A binder at this site on heme-degrading monooxygenase had to cover aromatic and proline rings while accommodating the lysine and arginine side chains around them. The problem was to bury nonpolar surface, spread over helix, strand and loop, without cutting those charges off from water. The binder was a nanobody, and each chain is numbered sequentially as shown.

Target sequence: MTFIAMNRFKVRPGHEAAFEEIWATRESRLKEMPGFVEFRMLRGPEAEDHRLYSSHTVWDSKESFEAWTKSEQFRDAHKNAGNSKTKDALMGPPSFEGFESFLEES

Starting nanobody: EVQLVESGGGVVQPGRSLRLSCAASGFDIGFDNMHWVRQAPGKGLEWIGNIRIGGWTDYNPSLKSLVTISRDDSTNTLYLQMNSLRAEDTAIYYCARSDPFTPKPSSPDYFDYWGKGTLVTVSS

The two are predicted to dock like this:
Amino acid sequence: MTFIAMNRFKVRPGHEAAFEEIWATRESRLKEMPGFVEFRMLRGPEAEDHRLYSSHTVWDSKESFEAWTKSEQFRDAHKNAGNSKTKDALMGPPSFEGFESFLEES
Amino acid sequence: EVQLVESGGGVVQPGRSLRLSCAASGFDIGFDNMHWVRQAPGKGLEWIGNIRIGGWTDYNPSLKSLVTISRDDSTNTLYLQMNSLRAEDTAIYYCARSDPFTPKPSSPDYFDYWGKGTLVTVSS
């Protein structure tokens, strides 16, 4: 069963362009991972004090996602997570949500 | 094997500061969700705070002004700095781990590994 991993980002008003630039210039090694299906970075609705963004990563199984979390590629992706540029754009830490598909149409 | 070992507890005078350490082995604390939890005599567990991937911290609102959580990735060690200690801060202090992708813990069941604890006694 496919597994969908999402991280919610609450982006500070006025920091949307900087946040999008961080992601647009990022080198990703997700394609190296067994079971990786697709990735999208999503621009969401505006709220009173932030703009919502979400990463959307599809894995062919939860096990494939879990293997990624233990990989060199995962560590590479997160090595700059603490830099001031990234943290300046965010209202707080990203919120993770994981979903197993129970119904699929294609 | 995952192990968590707390140290730095002992008897300390009111108003003083104390830093606790939690030495981790078997995993890299920089890529997990690490917590401090305490238990005062005759009381339940009280969550103090955490540090996540990226160095994000969150604290129990009642303790936020008195504590700071940090880590040293090069020594794989978690720290709890406590300031202006009071008699009510007497407790066994634990470090604990939860999955980096688990929602913010709402119960002890979210912690997969615990240290054995270190006793802090605040006494004249």

Every structure and outcome here came from a computed prediction of the interface, and none was measured.

At the start, the nanobody's F31 in CDR1 lay against target R75 and H78. In CDR2, R52 met target P93 and hydrogen-bonded to the P94 backbone, I53 touched target F74 and H78, the G54 backbone hydrogen-bonded to target K87, and W56 covered target K87, L90, G92 and P93. From CDR3, F101 reached target F65, T69, F74 and F96. Each round made swaps in the best nanobody so far, the working design, and was judged against it.

## Round 1: F31E+W56M

For binding to the target, F31E+W56M was predicted to be detrimental. The variant could not be placed reliably, so its contacts were unknown. Glutamate might have paired with target R75, but the swaps removed both the ring beside that arginine and the indole spanning target K87 to P93. Either loss could have been responsible.

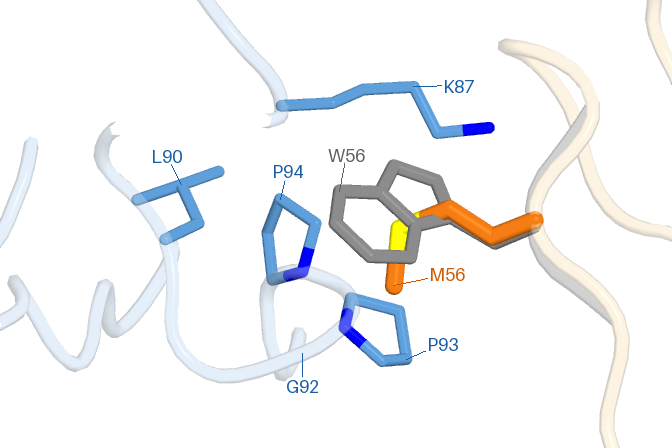
W56M overlaid on the earlier pose, with the old side chain gray, the new one orange, and target K87, L90, G92, P93 and P94 blue. In every panel, a dashed line is a polar contact in that particular model; the text follows the consensus of the predictions, so the two can differ.

## Round 2: F31I+F101L

For the F31I+F101L variant, modelled binding deteriorated. Both positions stayed hydrophobic, yet no dependable pose emerged. The phenylalanines had faced target H78 and the target's F65, F74 and F96 cluster, respectively, so ring shape or reach may have mattered at one or both.

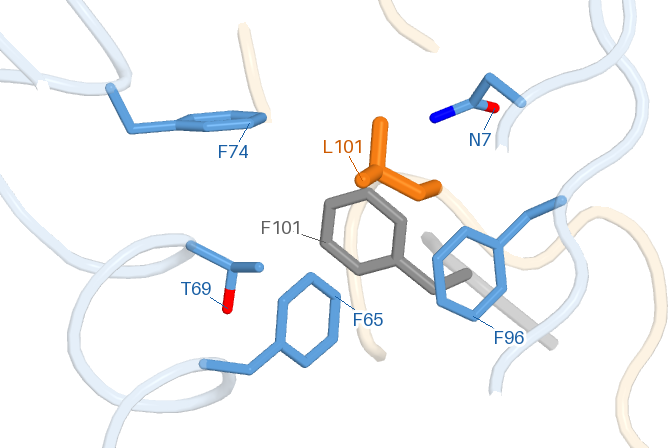
F101L among target F65, T69, F74 and F96.

## Round 3: G54P+F101D

Predicted affinity after G54P+F101D stood below that of the working design. The geometry was uncertain, but each swap had a plausible cost. Proline restricted a backbone that had hydrogen-bonded to target K87, and aspartate brought a charge to a position surrounded by target phenylalanines, which could offer little in exchange for its lost water.

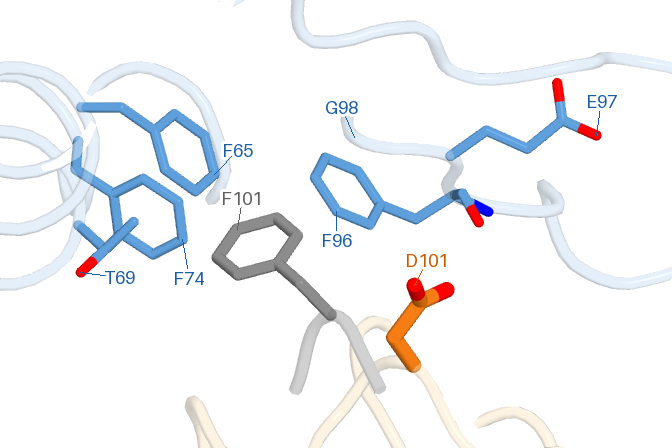
F101D overlaid on the earlier pose, with target F65, T69, F74 and F96.

## Round 4: I53G+G55R

What I53G+G55R did to computed binding was reduce it. Glycine removed the side chain that had rested on target F74 and H78, while arginine put a positive charge where binder G55 had grazed target K87. Lost packing and repulsion were both possible, with no trustworthy structure to separate them.

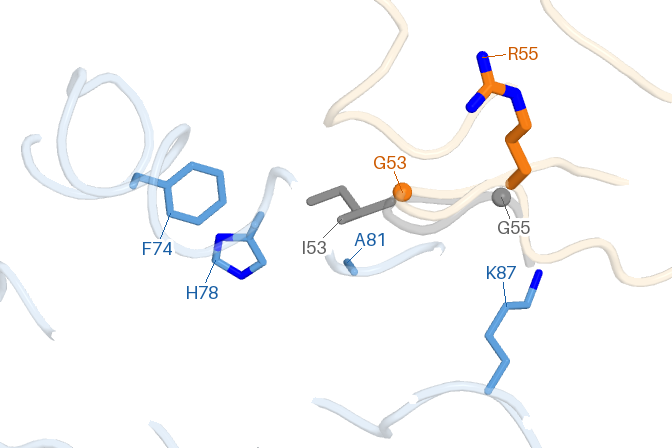
I53G+G55R overlaid on the earlier pose, near target F74, H78, A81 and K87.

## Round 5: I53Q+F101I

According to the model, I53Q+F101I likely diminished binding. Both original residues had touched target F74, and where their replacements sat was unresolved. A polar amide and a smaller branched side chain presumably made a poorer cover for that aromatic surface.

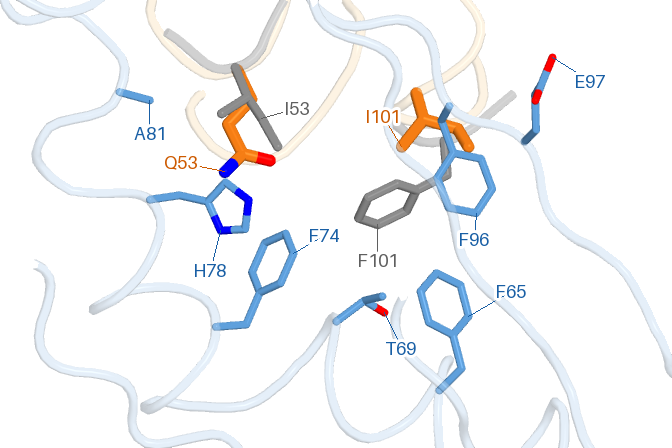
I53Q+F101I overlaid on the earlier pose, with target F65, F74, H78 and F96.

## Round 6: D32S+I53V

The call for D32S+I53V was that predicted binding went down. Binder D32 had made no lasting target contact, and valine shortened I53, beside target F74 and H78, by just one carbon. That hinted at a close fit, but with the variant's placement in doubt, an effect of D32S on CDR1 shape remained equally possible.

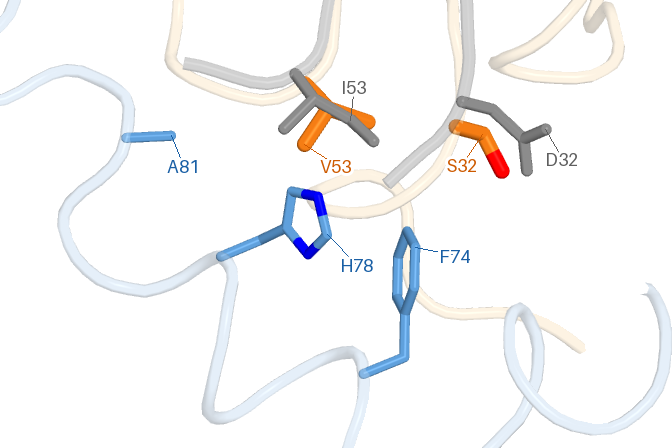
D32S+I53V with target F74, H78 and A81.

## Round 7: I53L+F101L

I53L+F101L was detrimental to modelled binding. No clear pose was found. Leucine kept the volume of I53 but moved its branch, and it replaced the flat ring of F101, so hydrophobicity alone seemed insufficient around target F74. The starting nanobody remained the working design.

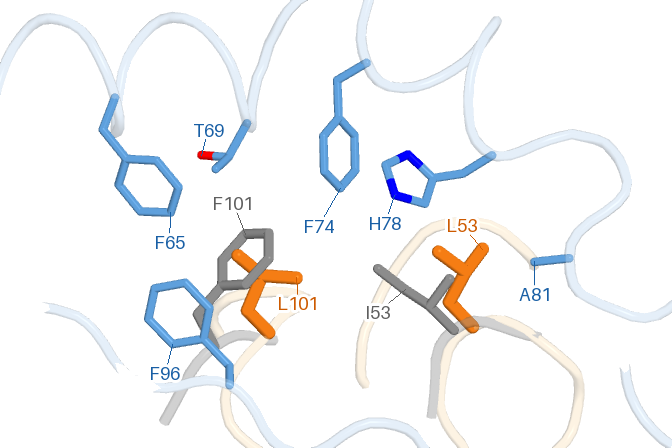
I53L+F101L beside target F65, T69, F74, H78 and F96.

## Round 8: D99P+F101W

For the D99P+F101W variant, binding was predicted to improve. W101 retained target F65, T69 and F96, and exchanged contact with F74 for E66. Its larger ring system may have suited this surface better. Binder position 99 had no steady contact before or after, though proline could have stiffened CDR3, so neither swap could take sole credit. Both entered the working design.

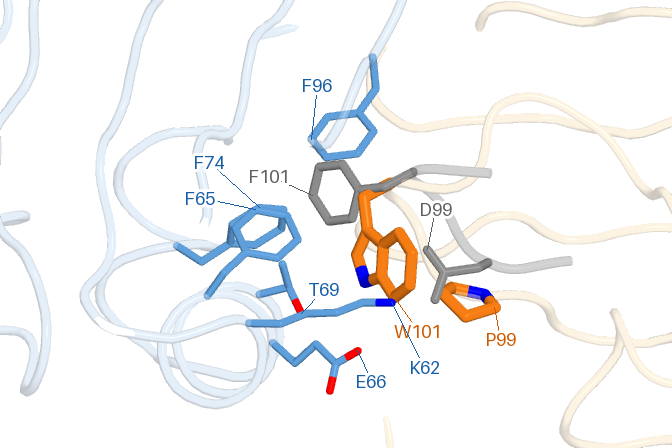
D99P+F101W with target F65, E66, T69, F74 and F96.

## Round 9: G54E+W56Y

Expected affinity after G54E+W56Y stood far below that of the working design. The new contacts could not be established. Glycine tolerates backbone angles that other residues resist, so glutamate may have disturbed the hydrogen bond to target K87 despite its complementary charge. Tyrosine also offered less surface than tryptophan to target L90, G92 and P93.

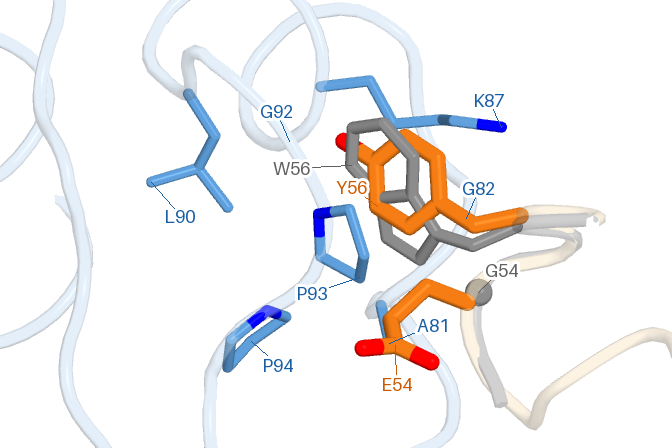
G54E+W56Y overlaid on the earlier pose, near target A81, K87, L90, G92 and P93.

## Round 10: N33M+D109G

What N33M+D109G did to predicted binding was essentially nothing. Neither binder position touched the target consistently, with either its old or its new residue. That fitted a neutral result, although opposing effects could have cancelled. The pair was not kept.

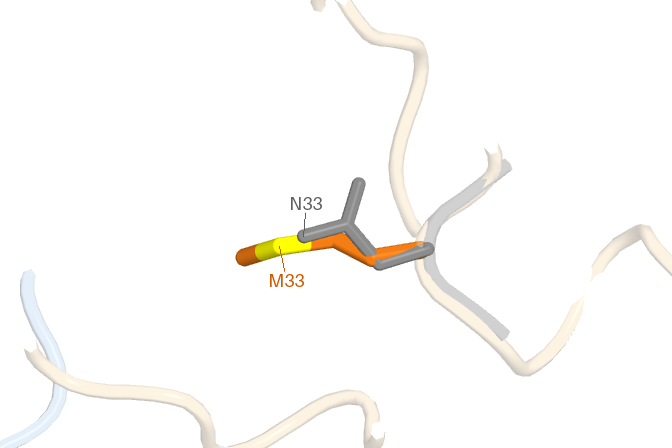
N33M, with no target residue near enough to be drawn.

## Round 11: R52S+W56L

By the model's account, R52S+W56L likely diminished binding a great deal, and the complex became uncertain. In the working design, R52 only brushed target P93 and P94, whereas W56 still covered target K87, L90, G92 and P93. Loss of the indole was therefore the likelier cause, though it was not isolated.

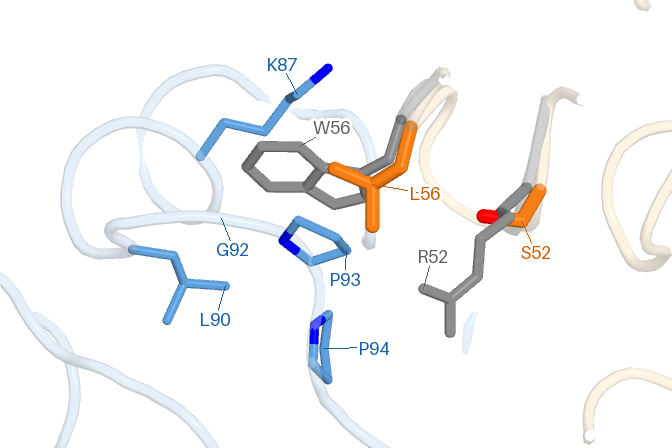
R52S+W56L overlaid on the earlier pose, with target K87, L90, G92, P93 and P94.

## Round 12: R52N+G54K

For R52N+G54K, computed binding was sharply down. Asparagine replaced a marginal contact with target P93 and P94, and lysine replaced the glycine bonded to target K87. No reliable arrangement emerged. Repulsion was conceivable, but the glutamate variant had also fared badly, making crowding or backbone strain at binder position 54 the more consistent inference.

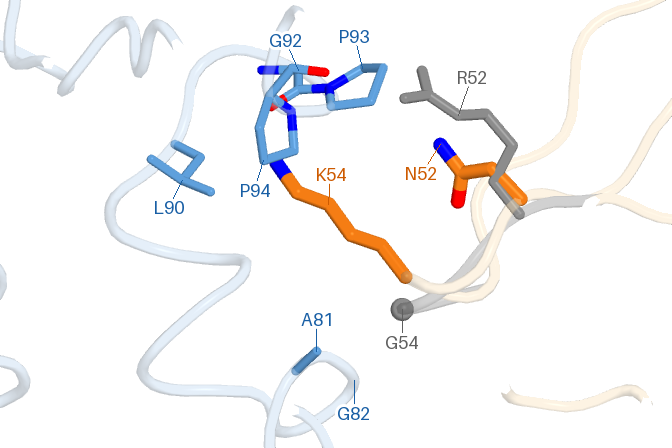
R52N+G54K overlaid on the earlier pose, near target A81, G82, P93 and P94.

## Round 13: W56F+W101V

For binding to the target, W56F+W101V was predicted to be strongly detrimental. Both tryptophans shrank at once, one by target L90 and P93 and the other by target F65 and F96. The nanobody no longer had a well-defined position, plausibly because two separate patches lost coverage together.

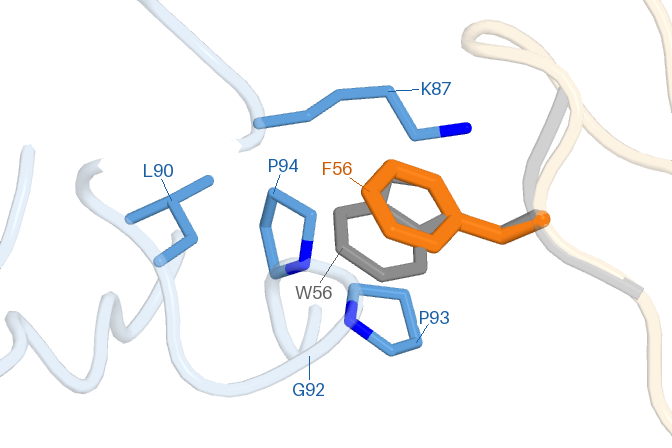
W56F overlaid on the earlier pose, against target K87, L90, G92 and P93.

## Round 14: N33M+S107N

For the N33M+S107N variant, modelled binding improved greatly. The contacts did not explain this, since neither binder position steadily engaged the target before or after. An indirect effect on loop conformation was possible. N33M had been neutral alongside D109G, so the gain could have come from S107N, from the pairing, or from a benefit that D109G had masked. Both swaps were carried forward.

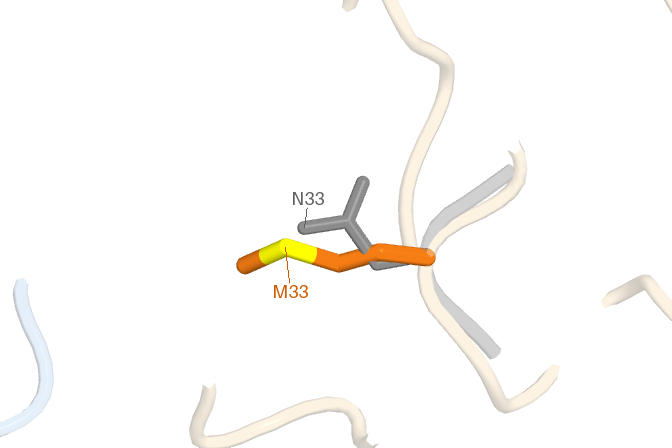
N33M, with no target residue within drawing distance.

## Round 15: F31L+G54D

Predicted affinity after F31L+G54D stood far below that of the new working design. F31 had lain along target R75, H78 and K79, but leucine kept only R75. D54 touched target A81 in place of the backbone hydrogen bond to K87. Elsewhere, binder I53 lost target F74 and binder P100 lost target T69, suggesting that the disturbance had spread across the interface.

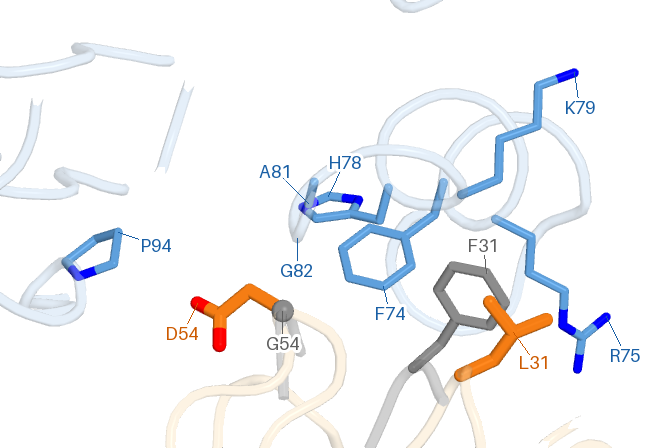
F31L+G54D with target F74, R75, H78, K79 and A81.

## Round 16: R52Q+W101S

The computed effect of R52Q+W101S was to reduce binding. Glutamine skimmed target P93 much as arginine had. Serine stayed against target F65 and F96 but gave up E66 and T69, and a new contact between binder W56 and target M91 did not make up the difference. The smaller side chain at 101 seemed the likelier cost.

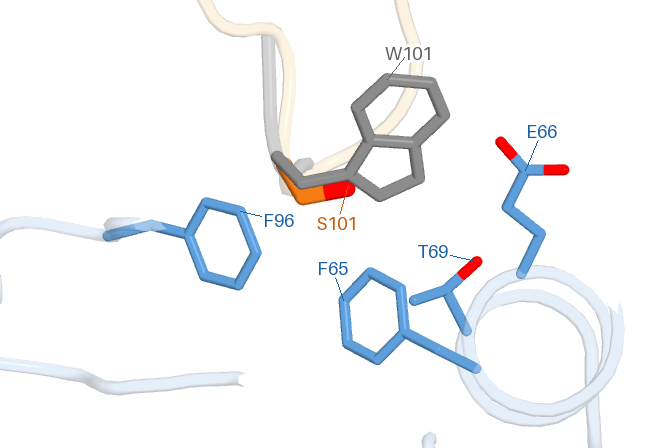
W101S beside target F65, E66, T69 and F96.

## Round 17: P100S+W101S

The model indicated that P100S+W101S likely weakened binding severely. Binder P100 had rested on target T69 and F74, next to the patch under W101, and the double serine variant had no convincing pose. W101S had cost less when paired with R52Q, which suggested that the proline contributed packing, loop rigidity or both.

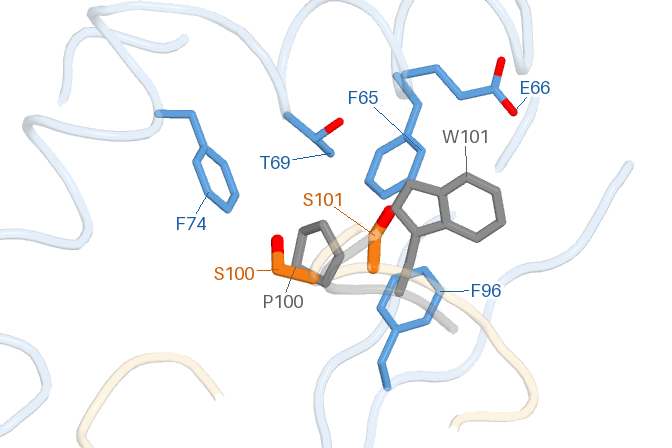
P100S+W101S with target F65, E66, T69, F74 and F96.

## Round 18: F31V+W101L

The prediction for F31V+W101L was that binding fell steeply. Valine kept target R75 and picked up F74, but lost H78 and K79. Leucine touched target F65, F74 and F96 without reaching E66 or T69, and binder W56 lost target L90. Contact with target F74 apparently could not replace the wider coverage of the two aromatic side chains.

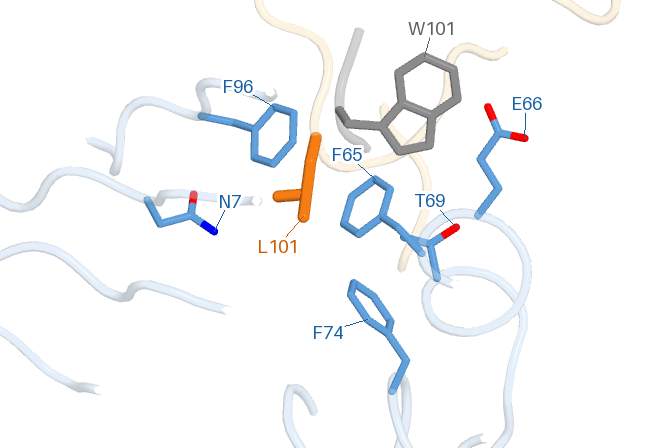
W101L among target F65, E66, T69, F74 and F96.

## Round 19: D28G+I53L

D28G+I53L was highly detrimental to expected binding, and left the docking uncertain. Binder D28 had been at the fringe of target R75, so glycine may have removed a weak attraction or loosened CDR1. As in round 7, leucine may also have fitted target F74 and H78 less well than isoleucine.

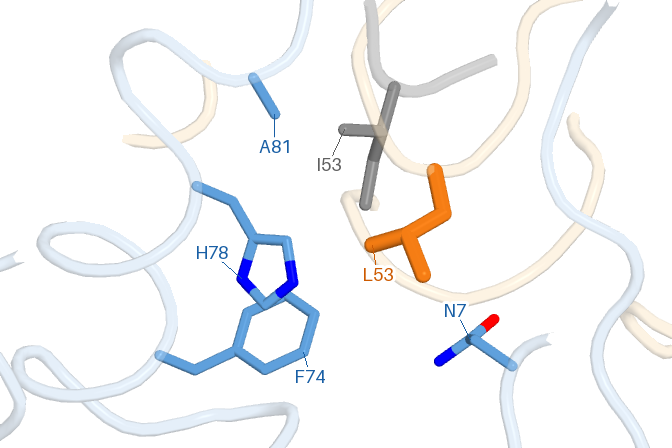
I53L near target F74, H78 and A81.

## The resulting design and what the target favored

The best design carried D99P+F101W from round 8 and N33M+S107N from round 14. It was predicted to bind far better than the start, with moderate confidence in the modelled interface.

Final nanobody: EVQLVESGGGVVQPGRSLRLSCAASGFDIGFDMMHWVRQAPGKGLEWIGNIRIGGWTDYNPSLKSLVTISRDDSTNTLYLQMNSLRAEDTAIYYCARSPPWTPKPSNPDYFDYWGKGTLVTVSS

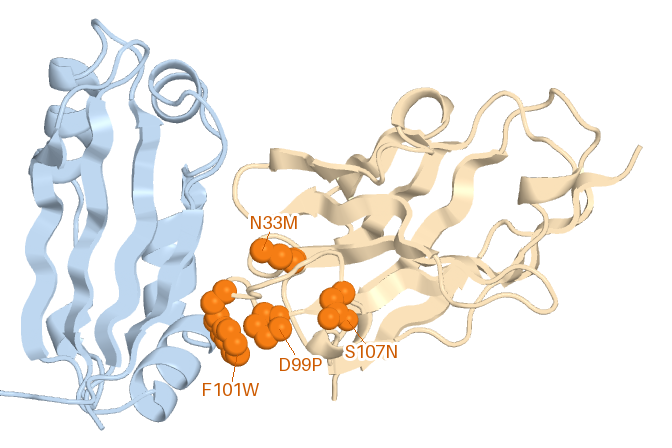
The whole final complex, with the target pale blue, the binder pale orange and the side chains that differ from the start as orange spheres.

The predictions favored broad aromatic side chains on the binder: F31 along target R75, H78 and K79, W56 across target K87, L90, G92 and P93, and W101 on target F65, E66, T69 and F96. Such rings can cover both other rings and the carbon stems of charged residues while leaving the charges solvated. Between them, the preferred residues were a beta-branched I53 against target F74 and H78, a glycine at 54 with its backbone bonded to target K87, and P100 against target T69 and F74.

The changes to avoid were shrinking those aromatics, even to other hydrophobic residues, reshaping I53, putting a charge or proline at 54, and making 100 or 101 small and polar. Because swaps always came in pairs, each preference remained an inference. The predictions also favored keeping M33, P99 and N107 with their partner swaps, which made loop positions outside the contact surface worth exploring once the packing residues were in place.